# Designing a minibinder for a thioesterase domain-containing protein

The surface covered here is the edge of a β-strand, together with a neighbouring helix and loop, on a thioesterase domain-containing protein from Actinomycetota. The binder has 72 residues.

Target sequence: MGEEPPRYELSLAGVDAMLEAEFPGTGNSCTELGPTHAVARRPVDAGAIRPGGFVSGPTQFGLADAALWYLAFGAIGRIEPMALTSELSIRFLRPAQGSMLWARATLESAGSRSIVGSVKVWCDDREDKPSAVAQGTYVLPRAG

Starting binder: SNTSVIDLDIKEDEEEGTVTITLTATVTDEDGEEATATMTVTFPEDEKETPAIIKEFVDYLLKLAARFIAAN

Structure prediction before any mutation:
Amino acid sequence: MGEEPPRYELSLAGVDAMLEAEFPGTGNSCTELGPTHAVARRPVDAGAIRPGGFVSGPTQFGLADAALWYLAFGAIGRIEPMALTSELSIRFLRPAQGSMLWARATLESAGSRSIVGSVKVWCDDREDKPSAVAQGTYVLPRAG
Amino acid sequence: SNTSVIDLDIKEDEEEGTVTITLTATVTDEDGEEATATMTVTFPEDEKETPAIIKEFVDYLLKLAARFIAAN
């Protein structure tokens, strides 16, 4: 018997498969995945909007968290659904309005059991005018 | 562990022009080992939201803490 194959390929399709199998209805997806960056997005629907027509803070926070999670997969070289947030800070810069919310995570540091990333959150094509910036740490589950 | 202790601490700090909410979840297992998650949300004071929006952030952070607890 050889070694068991990885459950999910390290690719956009592998992330989609993991989400479908383990987190159905999550509402976001990963559109770019590399060793030092990842991009997540989600549609802005009625549940994402606060009164006034702007994307809610919790929606932006959640997408930033997801982008860091995807970043962790790229940084460690495998899809690890059990990677966990240990720290996440977000600063809201300006109101968010649009039909698609985006988050780009960039690797700042990688340790043996953790990664640190920064995130830019924006609507539609306005990445140069982010609605929020974040920074956080994802930790790997202890070895089994 | 079936006897893990969960401690949640919420702090709100105001500086000129901003409001910051910090949530800290600490899980202590039967052996006394601790694991901590910290979440910080900063928004402009003129964007200070109603209690309902603050509750949404707290609810989100509690869900993350629950995942953290389940993993230990």

Binder strand 3 pairs with the target strand from S86 to F92, using backbone hydrogen bonds from binder T38, T40 and T42. The binder helix lies against target G57, P58, F61 and G62, and target R50 offers a positive charge nearby.

All structures and outcomes are computed, with each design judged at its predicted interface and nothing measured. Each mutant is made from, and compared with, the best design so far, called the template. Edits always refer to binder residues.

## 1. Y60R

Y60R is predicted to be damaging. In the template, this helix tyrosine rests against target F61 and G62 and hydrogen-bonds to target D65. Arginine could in principle pair with that aspartate, but the mutant cannot be placed reliably on the target. The flat ring probably supplies packing that a flexible, charged chain cannot.

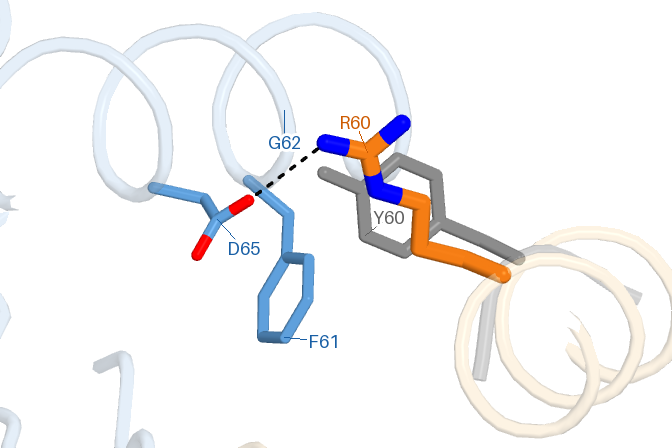
Y60R beside target F61, G62 and D65, with the old side chain gray, the new one orange and target residues blue. Throughout, dashed lines are the polar contacts of just the one model drawn; the text follows the consensus of the predictions, so the two can differ.

## 2. M39G and L64R

With M39G and L64R, the modelled interface deteriorates sharply. Binder M39, on strand 3, and L64, on the helix, both graze target F61 in the template, while the mutant has no dependable docking position. Glycine may loosen the strand, and arginine brings charge to a nonpolar patch. Either could be responsible.

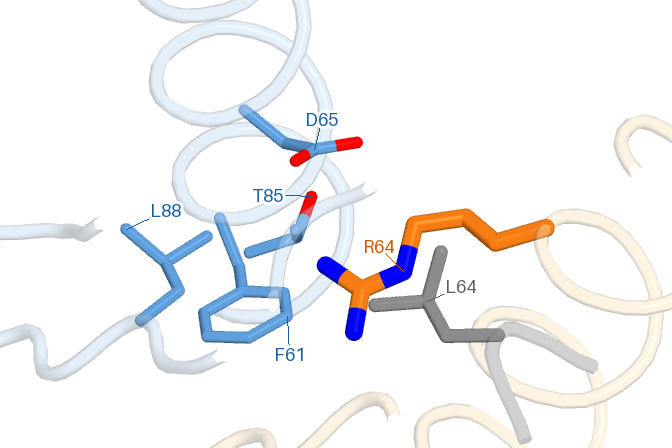
L64R with target F61, D65, T85 and L88.

## 3. T42W, Y60V and L61F

The mutant carrying T42W, Y60V and L61F is predicted to bind more weakly. In the template, binder T42 pairs with the backbone of target I90 and F92, while binder Y60 and L61 meet target F61. The new binding geometry is uncertain, so no single edit can be blamed, although the ring at position 60 is again missing.

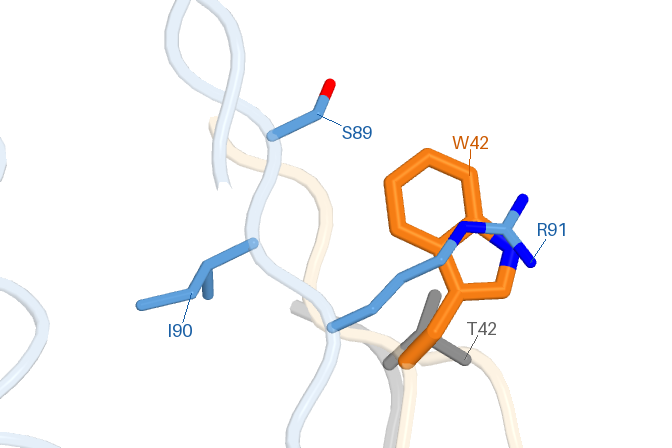
T42W with target S89, I90 and R91.

## 4. F57D

F57D is predicted to be severely damaging. This helix phenylalanine lies against target G57, P58, F61 and F92, bridging the target's helix and strand. With aspartate, no convincing complex emerges. A short, charged side chain is probably costly to bury here and leaves the nonpolar surface poorly covered.

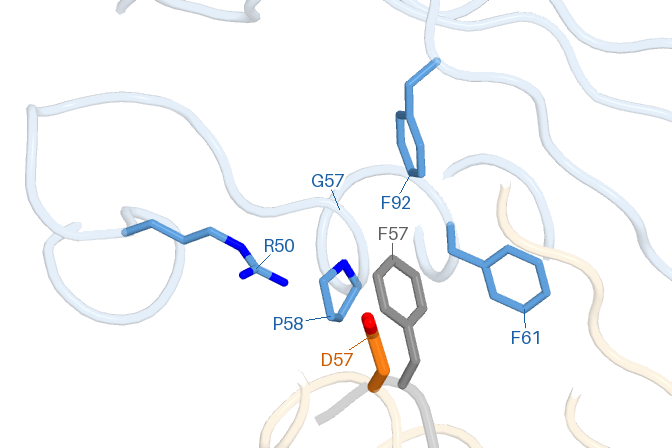
F57D with target R50, G57, P58, F61 and F92.

## 5. A37L and L61F

The modelled interface improves with A37L and L61F, and this mutant becomes the template. On strand 3, alanine touches target S86, whereas the longer leucine also reaches target T85. In the helix, binder L61 meets target F61, but its replacement has no consistent target partner. The contacts suggest leucine as the contributor, though neither edit is tested alone.

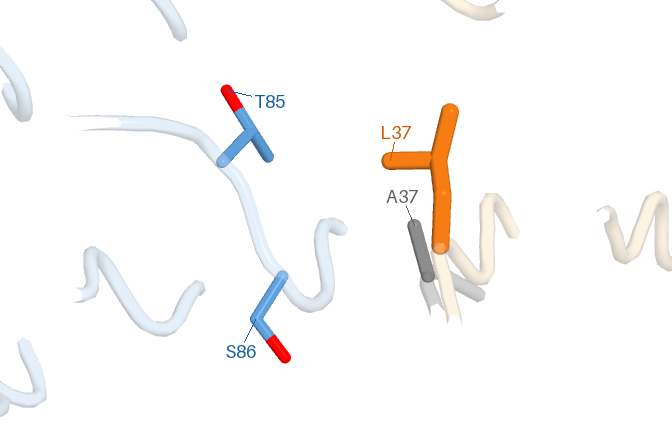
A37L with target T85 and S86.

## 6. E56D and F68V

Together, E56D and F68V are predicted to be damaging. In the template, helix residue E56 forms a salt bridge with target R50 and leans on target P58. Aspartate keeps the proline contact but loses the bridge, plausibly because it is a carbon shorter. Position 68 only brushes the target near L84, before and after.

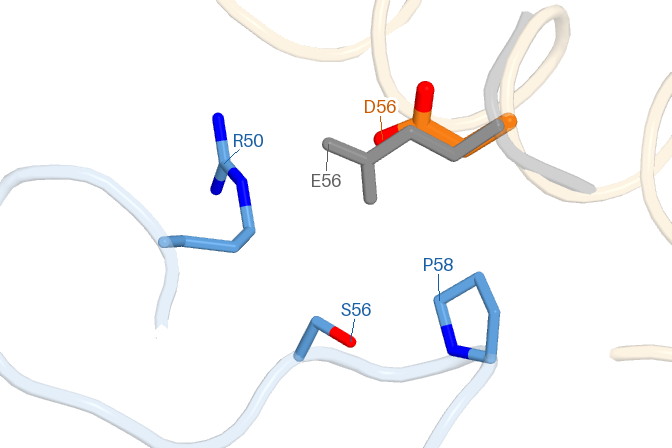
E56D with target R50, S56 and P58.

## 7. S4T and K11E

The pair S4T and K11E is predicted to be advantageous, and both edits enter the template. These strand 1 positions make no lasting target contact in either design. However, binder E16, in a loop, gains a salt bridge with target R91. Replacing lysine with glutamate makes the binder more negative, which may encourage that pairing indirectly.

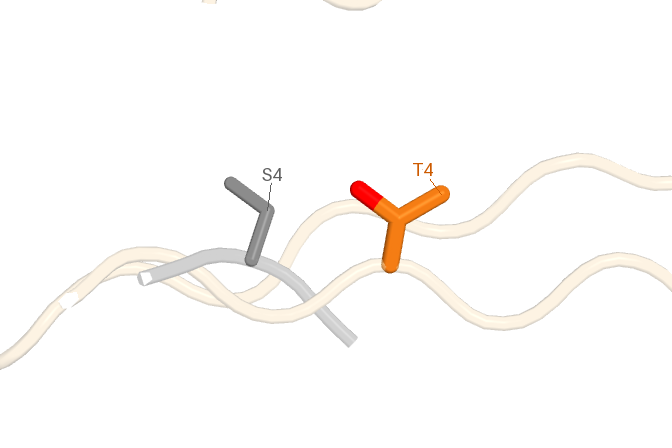
S4T, with the old binder laid onto the new pose and no target residue near enough to draw.

## 8. M39I

With M39I alone, the binder is predicted to bind more tightly, giving a new template. Both side chains pack against target F61, so a change of partner does not explain the gain. Isoleucine is β-branched, suits strands and is less flexible than methionine, so it may hold this part of strand 3 in shape.

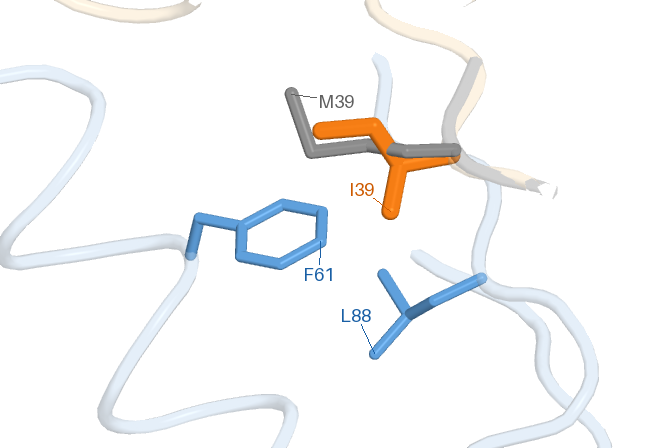
M39I with target F61 and L88.

## 9. E16W, I39V and T42E

Combining E16W, I39V and T42E makes the modelled interface deteriorate greatly. Tryptophan gives up the salt bridge from binder position 16 to target R91. Binder E42 forms its own bridge to that arginine and preserves the backbone pairing, while the smaller V39 still meets target F61. A replacement salt bridge is not enough to rescue this combination.

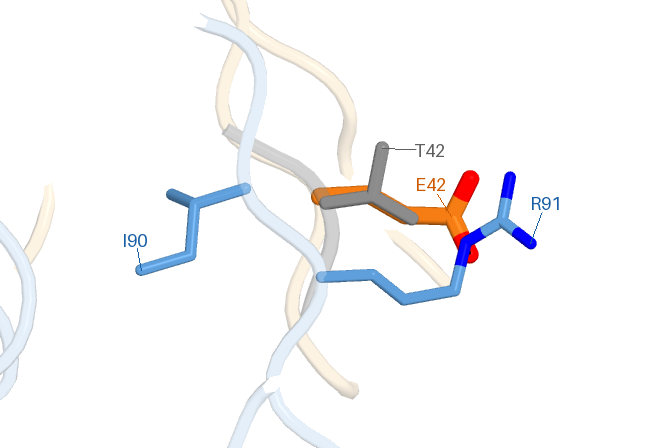
T42E with target I90 and R91.

## 10. D7R and F57M

Weaker binding is predicted for D7R with F57M. Binder position 7, on strand 1, has no stable target contact with either residue. Methionine at 57 retains target G57, P58 and F61 but no longer reaches target F92. That loss may matter, although the simultaneous charge reversal prevents a clean attribution.

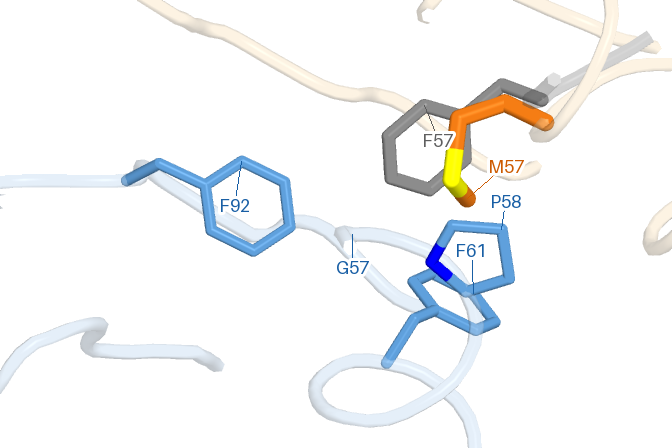
F57M with target G57, P58, F61 and F92.

## 11. D7R and E14D

D7R and E14D are predicted to be tolerated, with essentially no change, and the template stays. Neither position engages the target. Elsewhere, binder I39, P44 and L64 gain packing while E56 and F57 lose some, perhaps cancelling out. This hints that D7R is not the main problem in the previous mutant.

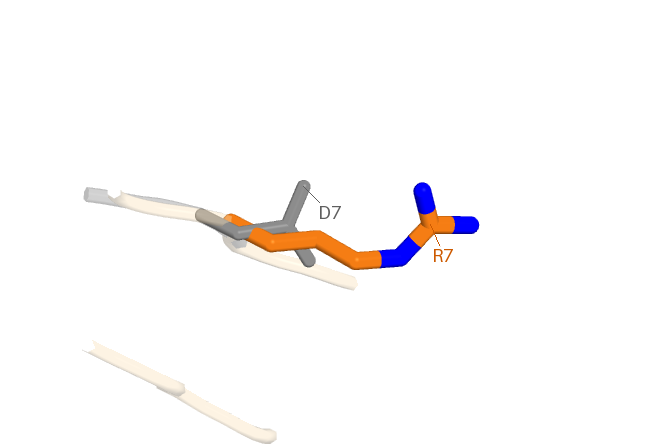
D7R, with no target residue near enough to draw.

## 12. A52L, F57E and F68W

The modelled interface deteriorates with the helix edits A52L, F57E and F68W. Glutamate at 57 keeps target G57 and P58 but loses target F61 and F92, and again brings charge to nonpolar surroundings. Binder W68 adds a hydrogen bond to the backbone of target T85, and position 52 still only skims target R50. Any benefit from the new bond appears outweighed.

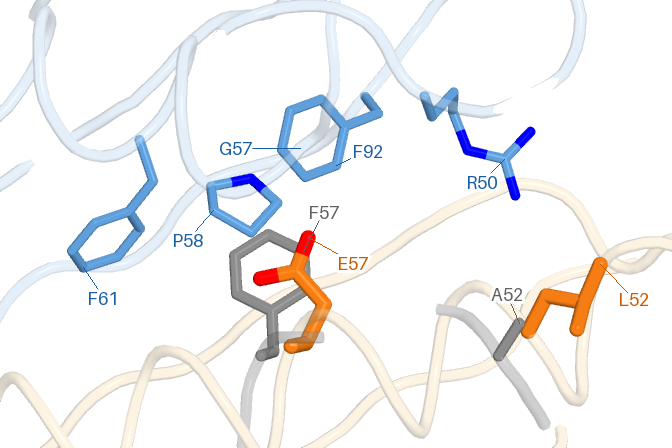
F57E and A52L with target R50, G57, P58, F61 and F92.

## 13. L37S, T40V and E49K

L37S, T40V and E49K are predicted to be highly damaging as a set. Serine trades packing on target T85 for a hydrogen bond to its backbone. Valine preserves the strand pairing and the contact with target S89. In the binder helix, lysine abolishes the salt bridge from position 49 to target R50 and could repel that arginine, making it a likely contributor.

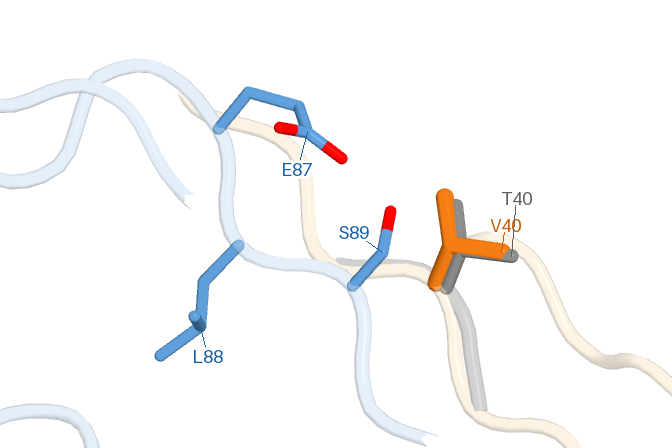
T40V with target E87, L88 and S89.

## 14. E12I, E45D and F57M

Tighter binding is predicted for E12I, E45D and F57M, which all join the template. Binder positions 12, on strand 1, and 45, in a loop, have no regular target partners. Methionine keeps target G57 and P58 while releasing target F61 and F92, and binder F61 and L64 now pack against target F61.

F57M also appears in the unsuccessful mutant 10, so its effect may depend on its companions. Here, neighbouring helix residues seem to take over part of the ring's job.

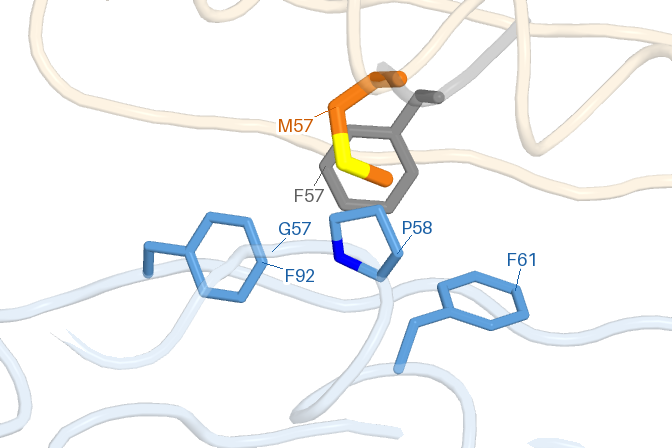
F57M with target G57, P58, F61 and F92.

## 15. E16R, L37A and P44S

A steep deterioration of the modelled interface follows E16R, L37A and P44S. In the template, binder E16 pairs with target R91, L37 rests on target T85, and P44 grazes target F92. The mutant's placement is too uncertain to assign contacts. Repulsion between arginines and reduced packing along the strand are both plausible causes.

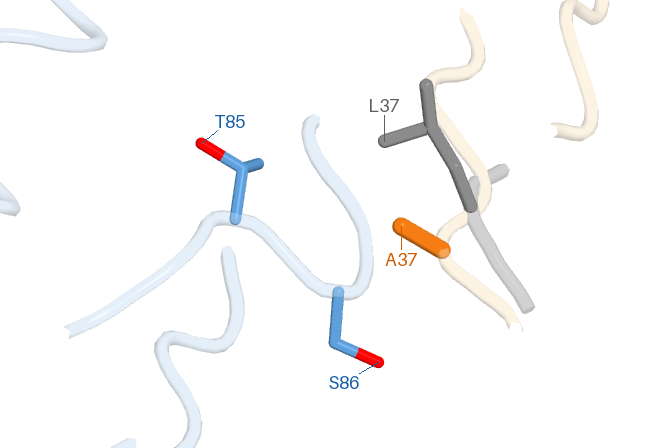
L37A with target T85 and S86.

## 16. E16W and E49V

The mutant with E16W and E49V is predicted to bind far more weakly. The salt bridges from these positions to target R91 and R50 disappear, and neither nonpolar replacement finds a stable partner. Binder P44, M57 and Y60 gain some packing while binder F61 loses its own. The lost charge pairs are the simplest explanation.

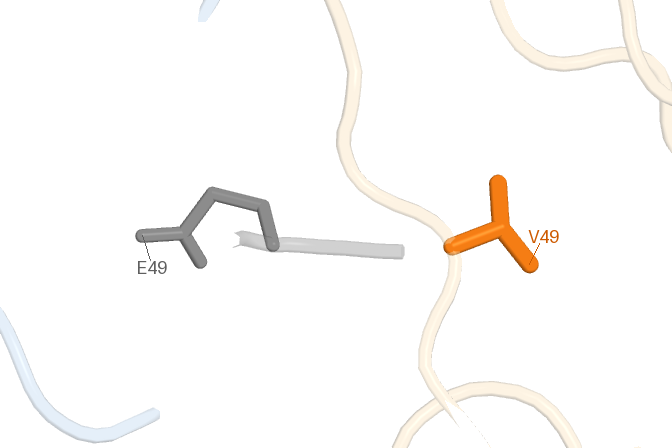
E49V, with the old binder laid onto the new pose and no target residue near enough to draw.

## 17. P44V and E49Q

P44V with E49Q is predicted to be very damaging. Glutamine hydrogen-bonds to target R50 but lacks the charge for a salt bridge, and valine loses proline's light touch on target F92. Binder F61 and L64 also leave target F61, although M57 reaches it. Charge at 49 may matter beyond hydrogen bonding, but removing proline could also shift the helix.

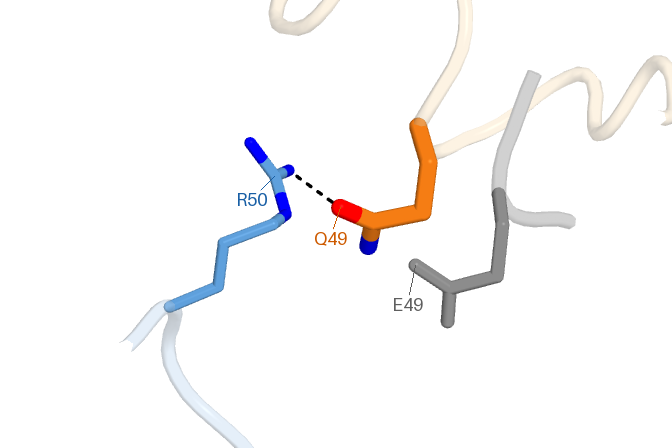
E49Q with target R50.

## 18. F43I and A52Y

Under F43I and A52Y, the modelled interface deteriorates markedly. Binder F43, on strand 3, packs against target F92, which isoleucine scarcely reaches. Tyrosine at 52 loses alanine's faint contact with target R50. Binder M57 gains target F61 and F92 as binder F61 loses its contact, but this apparently cannot make up for the missing ring.

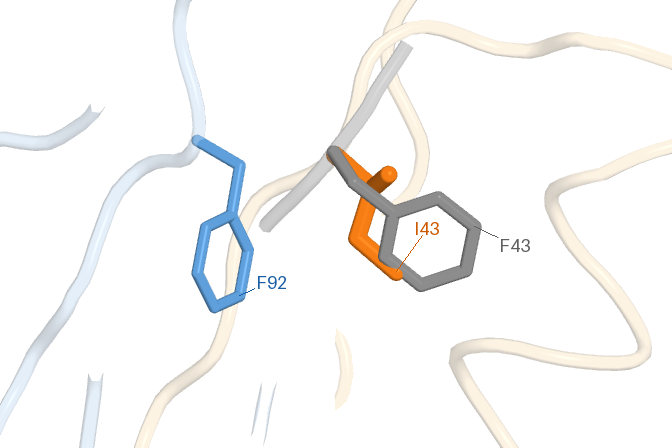
F43I with target F92.

## What this target wants from a binder

The best design is mutant 14, which carries S4T, K11E, E12I, A37L, M39I, E45D, F57M and L61F. Its interface is predicted with confidence and is far better than the starting one.

Final binder: SNTTVIDLDIEIDEEEGTVTITLTATVTDEDGEEATLTITVTFPDDEKETPAIIKEMVDYFLKLAARFIAAN

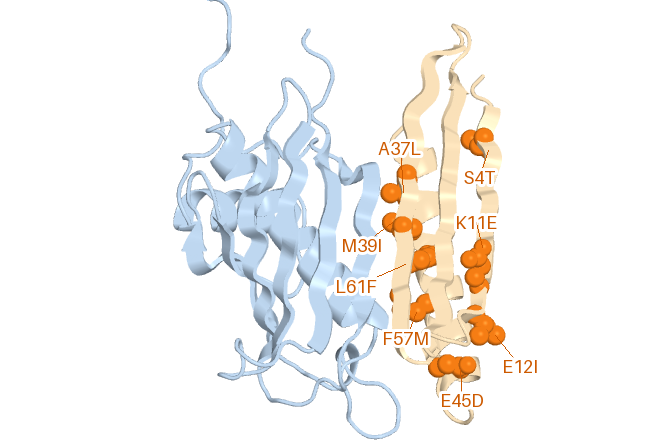
The final complex, with the target pale blue, the binder pale orange and side chains that differ from the start as orange spheres.

The predictions favor a binder strand that pairs through positions 38, 40 and 42 with the target edge from S86 to F92. Along it, they favor leucine at 37 against target T85, isoleucine at 39 against target F61, and V41 and F43 against target F92. On the binder helix, they favor tyrosine at 60 and nonpolar residues at 57, 61 and 64, covering target G57, P58 and F61. Phenylalanine or methionine can serve at 57, depending on context.

Around this packing, the preferred designs keep glutamate at binder 16 for target R91, and at 49 and 56 for target R50. The models argue against removing, reversing or shortening these acidic side chains, placing charge at 57, 60 or 64, and shrinking 37, 39 or 43. The firmest evidence comes from the single edits at 39, 57 and 60, while the other preferences are inferred from contacts and from edits made together.